Engineer: The target is a CENP-V/GFA domain-containing protein from Onygenales, possibly a single domain of it: MACESPPGLEEWQQKPPYQIQGGEKFGTVYWTGKCHCGRVEYRINRERPLDSKYCHCTGCQVLHGAPFQWAAIFHKSDMTFTHGHQGLNFYNSAEQQHAHHLPCKVSCSYCHSPIMDEGRNVILLFPGLCEVEGKAAVGKTVQQIFEPR

The starting design is a 94-residue minibinder: GLEVKIISKYGPQNYEDVENPKAREVIRILRRALGRSTMEEVVREFRRRFGDEIDMNVRPEDDSIVLMIDGDLVWVLFDFDRRGRITRVIFIDD

Folding the sequences together gives this model.
Amino acid sequence: MACESPPGLEEWQQKPPYQIQGGEKFGTVYWTGKCHCGRVEYRINRERPLDSKYCHCTGCQVLHGAPFQWAAIFHKSDMTFTHGHQGLNFYNSAEQQHAHHLPCKVSCSYCHSPIMDEGRNVILLFPGLCEVEGKAAVGKTVQQIFEPR
Amino acid sequence: GLEVKIISKYGPQNYEDVENPKAREVIRILRRALGRSTMEEVVREFRRRFGDEIDMNVRPEDDSIVLMIDGDLVWVLFDFDRRGRITRVIFIDD
């Protein structure tokens, strides 16, 4: 009876960024990220975001305790979690529900580090958690590359 | 820069490559709103122009709108100036 799907496996859990794609066909890793406590880790295979913004909406100010939220836009296939993604919180702010209903806020369930706003085909990643993978660029900073133009 | 940026599932997209006529009209309305209109005024214009032809979920706390246009979801993200006028839009074919 080992052929049954695991309980709780939803379609979205089997797709990027939730399906781990590390050593397979993920591609060149440009950025890695982890939450403050280190339980959640991820990789990004796109060197530059599709776009970036500072979000000054009231939802962002309240949810992050900040005057704005810095976000970088990637496709879901540009990212994969490599560790700890079973320990994520999902919050749909429009419904005020703890559920994976898109778009939603994704954070570490233990340390509460905000990870991203998840859309259906894109993510709005919060770059504060990101680091450059290896020694790919001289003089590099996450802020310079991910900063809105 | 005042602009409407268009992102498809394949990356940034030019307006000329947007095929759906309703999506093109939505983008034209957004372009006319740059530097002029509030989000509320754009919502009123969408309702006036499209009525029930598109479904619209306005998310004021996120400064965004989710649209359903002929079975396709679009996530529209807004930036504003201090007076609440739209300065930038990201139109995402989501």

What is the site like?

Analyst: The target's strands offer nonpolar Leu50, Ile73, Val122 and Leu124 alongside charged Asp51 and Lys53. Its loops add Cys57, Ser93, Pro103 and Arg120. All structures and binding effects here are computed, not measured, and may be mistaken.

Engineer: What does aspartate in place of the binder's Arg59 do?

Analyst: It is predicted to be neutral, so the starting design remains the baseline. Arg59, in a loop, rests against the target's Pro103, while aspartate finds no lasting partner. That contact seems dispensable.

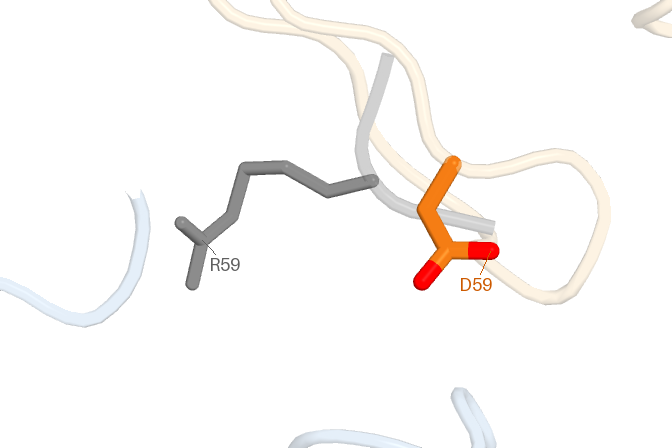
Aspartate (orange) in place of Arg59 (gray), old binder overlaid on the new pose; target residues, blue in close-ups, are too distant to appear. These views use one predicted model apiece and draw its polar contacts as dashes; the text follows the consensus of the predictions, so the two can differ.

Engineer: And histidine in place of Lys9?

Analyst: That mutant underperforms in silico. This loop position keeps its backbone hydrogen bond to the target's His75 and adds contact with Asn121. Neighboring binder residue Ser8 loses its own bond to His75, which may contribute.

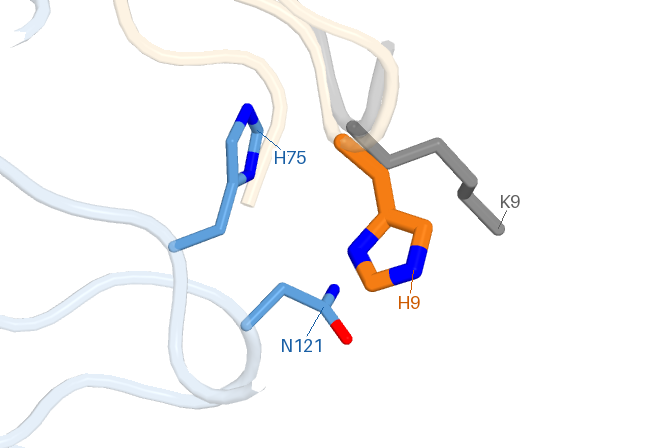
Histidine in place of Lys9, with target His75 and Asn121.

Engineer: How about asparagine in place of Asp94?

Analyst: It is expected to hurt. The binder's terminal aspartate lies against the target's Gly119 and Arg120 and hydrogen-bonds to the backbone from Arg120 through Val122. Asparagine loses the Gly119 contact and the Arg120 bond. A charged carboxylate probably suits that backbone better than an amide.

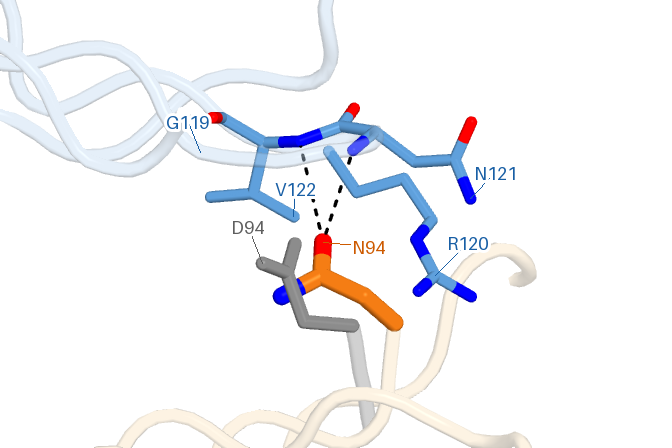
Asparagine in place of Asp94, with target Gly119 through Val122.

Engineer: Proline in place of Arg59?

Analyst: The calculation shows no real preference, and arginine stays. Like aspartate, proline gives up the target's Pro103 at no evident cost.

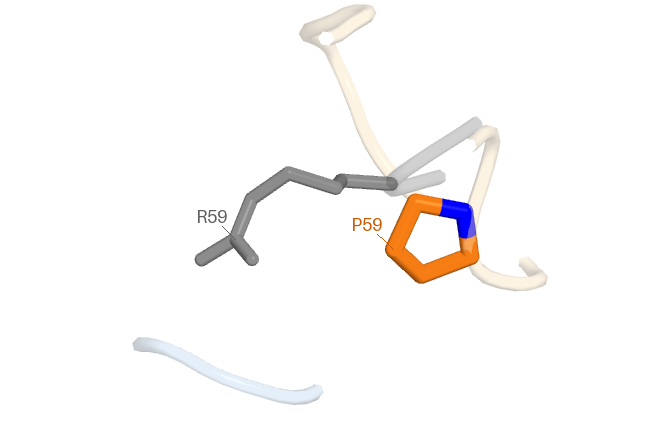
Proline in place of Arg59, old binder overlaid on the new pose, with no target residue in range.

Engineer: What about asparagine in place of Asp63?

Analyst: The substitution is predicted to be neutral and is not kept. Both side chains sit against the target's Cys57, so charge seems unimportant at this loop position.

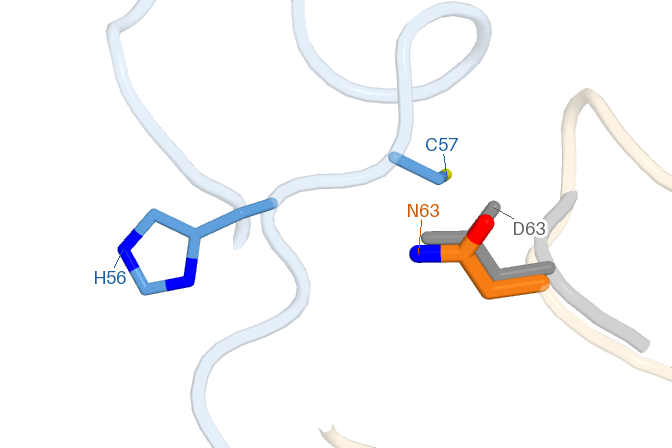
Asparagine in place of Asp63, with target His56 and Cys57.

Engineer: And alanine in place of Asp62, in the same loop?

Analyst: The calculation disfavors it. Aspartate hydrogen-bonds to the target's Ser93, whereas alanine only grazes Cys55, Cys57 and Cys60. The neutral mutants lose that bond too, so it is unlikely to be the whole explanation.

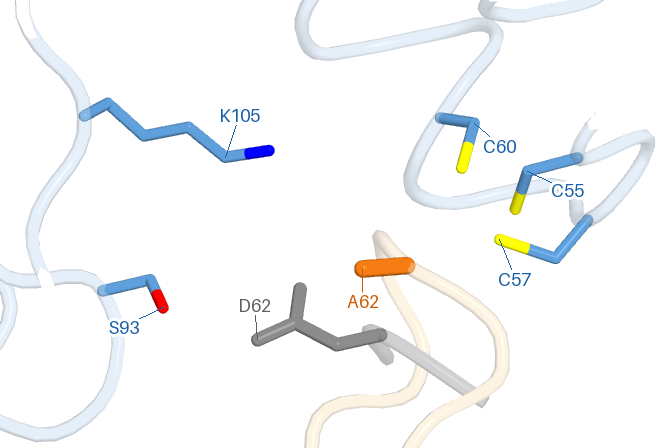
Alanine in place of Asp62, with target Cys55, Cys57, Cys60 and Ser93.

Engineer: How does phenylalanine in place of Leu73 fare?

Analyst: It outperforms in silico and becomes the baseline. Both residues reach from the binder's fourth strand to the target's Arg120. No new partner appears, but a flat aromatic ring plausibly fits arginine better, perhaps through a cation–pi interaction.

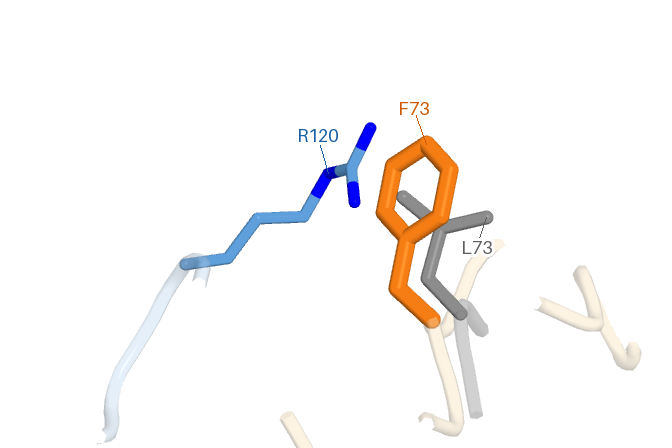
Phenylalanine in place of Leu73, with target Arg120.

Engineer: Then glutamate in place of Phe73?

Analyst: That is predicted to be deleterious, so phenylalanine stays. Glutamate still touches the target's Arg120 and adds a salt bridge, while the binder's Val66 loses contact with Pro103. The charge pair may not repay the cost of losing the ring and stripping water from a carboxylate.

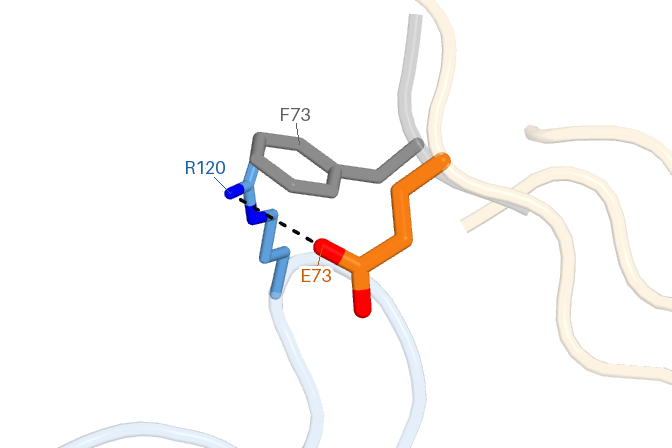
Glutamate in place of Phe73, with target Arg120.

Engineer: Leucine in place of Pro12?

Analyst: Little change is expected, and the baseline holds. The loop proline sits against the target's Leu50, which leucine merely brushes, suggesting a peripheral contact.

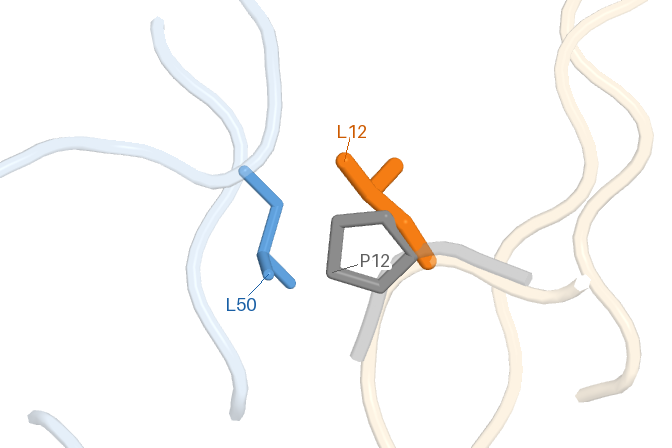
Leucine in place of Pro12, with target Leu50.

Engineer: What happens with proline in place of Asp62?

Analyst: The calculation favors it, and it joins Phe73 in the baseline. Aspartate by now only skims the target, whereas proline settles against Cys55. The binder's Pro60 also gains contact with Ala94, and its Glu61 trades a backbone bond to Gly59 for packing against Gly59 and Cys60. Proline's restricted backbone may hold the loop in a suitable shape.

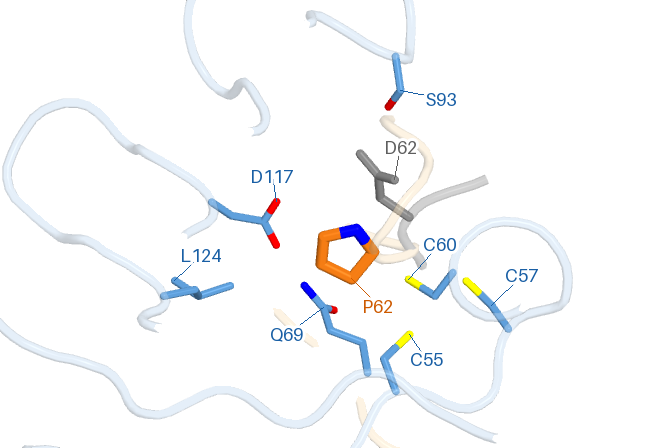
Proline in place of Asp62, with target Cys55, Cys57, Cys60 and Ser93.

Engineer: And asparagine in place of Asp79?

Analyst: It is expected to hurt badly. On the fourth strand, a salt bridge to the target's Lys53 gives way to an ordinary hydrogen bond. The pose shifts, and the binder's Pro60 and Glu61 lose their new contacts. Since the side chains are similar in size, the charge probably anchors the pose.

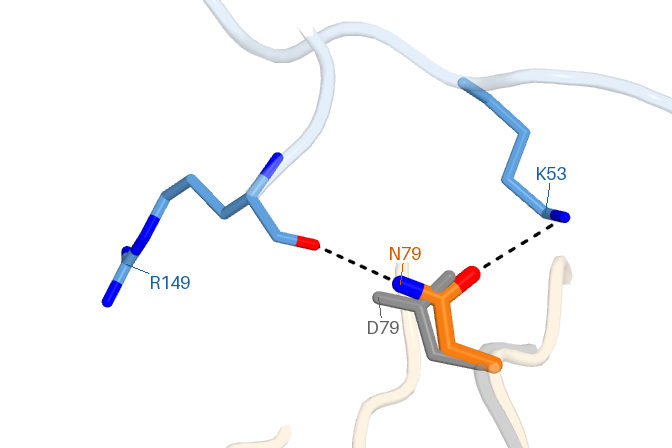
Asparagine in place of Asp79, old binder overlaid on the new pose, with target Lys53 and Arg149.

Engineer: Isoleucine in place of Pro62?

Analyst: This mutant underperforms the baseline in silico. Isoleucine meets the target's Cys57 instead of Cys55, and the packing that binder residues Pro60 and Glu61 gained with proline disappears. Together with alanine, this suggests that loop shape matters more here than nonpolar character.

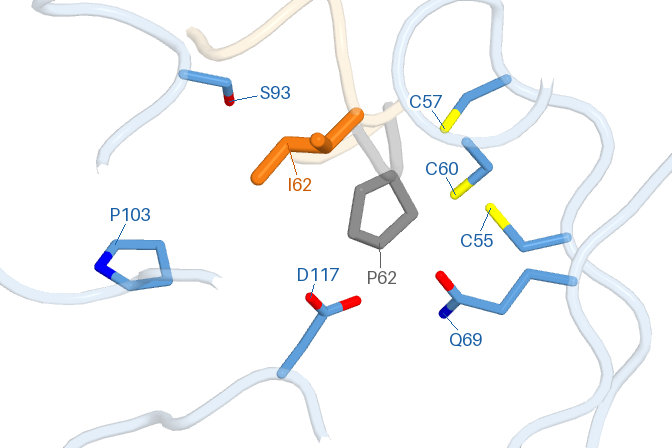
Isoleucine in place of Pro62, with target Cys55, Cys57 and Cys60.

Engineer: What about phenylalanine in place of Asp94?

Analyst: The calculation strongly disfavors it. The ring lies against the target's Pro103 and Gly119, and a backbone bond to Asn121 survives, but the side-chain hydrogen bonds are gone. Asparagine keeps some of those and suffers less, so they appear to be what this position supplies.

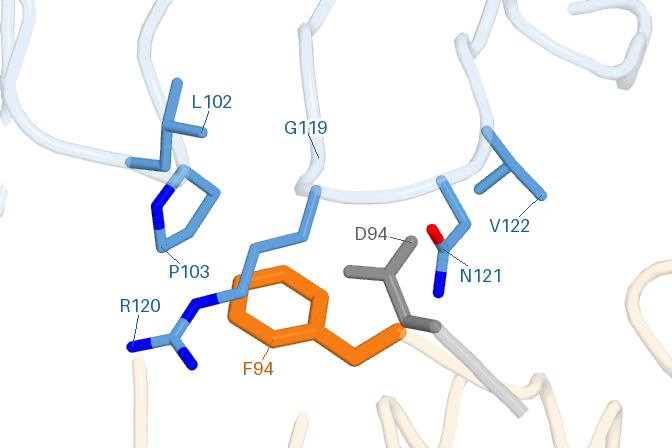
Phenylalanine in place of Asp94, with target Pro103 and Gly119 through Val122.

Engineer: Tyrosine in place of Phe78, on the fourth strand?

Analyst: It is predicted to be deleterious. The backbone hydrogen bond to the target's Lys53 persists, though the binder's Ser8, Pro60 and Glu61 lose contacts. The local contacts do not explain why an added hydroxyl should matter.

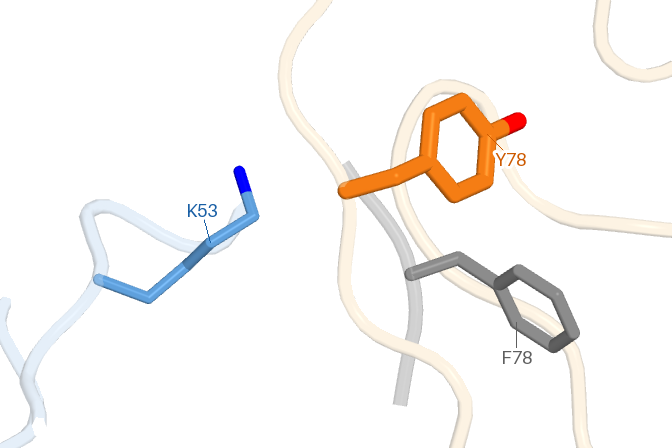
Tyrosine in place of Phe78, with target Lys53.

Engineer: And tyrosine in place of Arg88, on the fifth?

Analyst: That is expected to help, and it enters the baseline. Arginine forms a salt bridge with the target's Asp51 and bonds to the Ser52 backbone. Tyrosine instead both hydrogen-bonds to Asp51 and lies against it, possibly a snugger fit. Elsewhere, the binder's Glu61 gains a salt bridge with Lys105, which may also contribute.

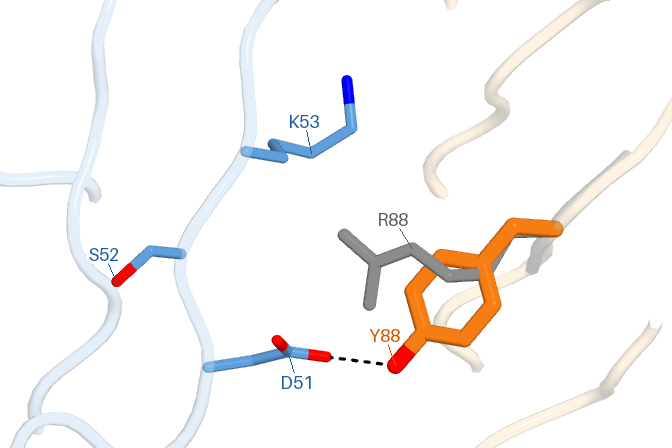
Tyrosine in place of Arg88, with target Asp51, Ser52 and Lys53.

Engineer: How does leucine in place of Pro60 fare?

Analyst: It underperforms in silico by a wide margin. Proline nestles against the target's Ser93 and Ala94, while leucine makes no stable contact. The binder's Glu61 also comes away from Gly59, Cys60 and Leu63, so this proline probably helps position its loop.

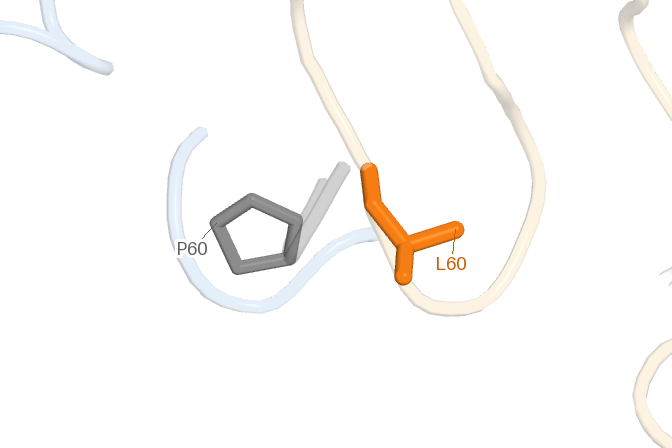
Leucine in place of Pro60, old binder overlaid on the new pose, with no target residue in range.

Engineer: Glutamine in place of Phe78?

Analyst: The mutant is predicted to be strongly deleterious. The backbone bond to the target's Lys53 is lost, leaving only a glancing contact, and the binder's Pro62 leaves Cys55. Phenylalanine may support the strand from within the binder, a role that tyrosine would fill imperfectly and glutamine poorly.

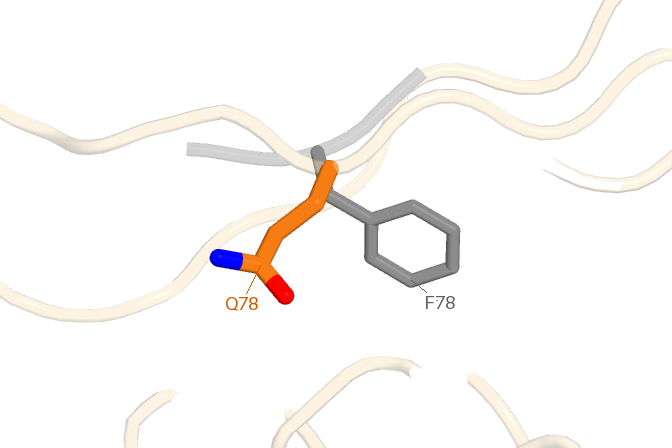
Glutamine in place of Phe78, with no target residue in range.

Engineer: And asparagine in place of Lys5, on the first strand?

Analyst: The calculation rates it about even, so lysine stays. Lysine bonds to the target's Leu50 backbone and forms a salt bridge with Asp51, but sits near the like-charged Arg149. Asparagine simply hydrogen-bonds to Asp51, so lost attraction and relieved repulsion may cancel.

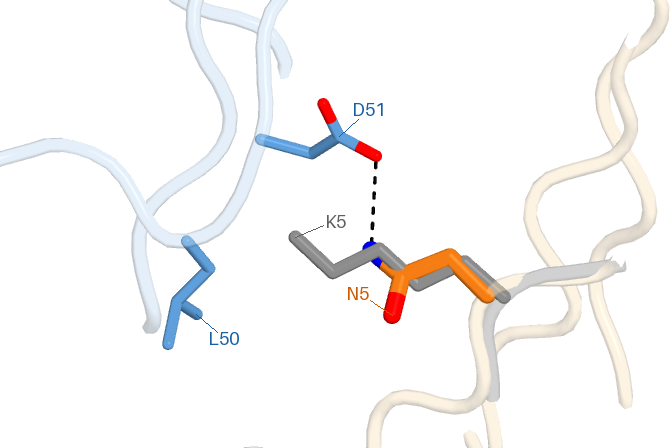
Asparagine in place of Lys5, with target Leu50 and Asp51.

Engineer: Which design comes out best overall?

Analyst: The one carrying Pro62, Phe73 and Tyr88. It far outperforms the starting design in silico, and its interface is predicted with confidence: GLEVKIISKYGPQNYEDVENPKAREVIRILRRALGRSTMEEVVREFRRRFGDEIDMNVRPEPDSIVLMIDGDFVWVLFDFDRRGRITYVIFIDD

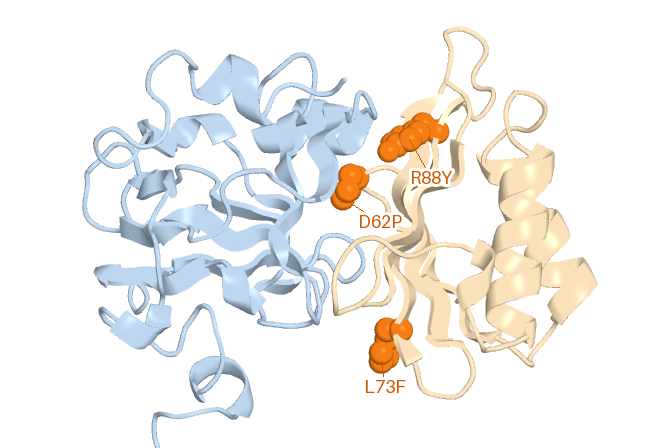
The final complex, target pale blue and binder pale orange, with side chains that differ from the start as orange spheres.

Engineer: So what does this target want from a binder?

Analyst: The predictions favor aspartate at binder position 79, facing the target's Lys53, and at 94, facing the backbone from Arg120 through Val122. They favor phenylalanine at 73 against Arg120, tyrosine at 88 against Asp51, and phenylalanine at 78, whose backbone bonds to Lys53. Prolines at 60 and 62 suit the surface formed by Ser93, Ala94 and Cys55.

The binder's Trp75, Leu77, Ile90 and Ile92 cover nonpolar surface including the target's Ile73, Pro103, Val122 and Leu124, though no mutant tests them. Binder positions 5, 12, 59 and 63 tolerate the substitutions tried.

The predictions argue against neutralizing Asp79 or Asp94, replacing Pro60, Pro62 or Phe78, and putting histidine at 9. Nor is a salt bridge always preferred: opposite the target's Arg120 and Asp51, aromatic side chains are expected to do better.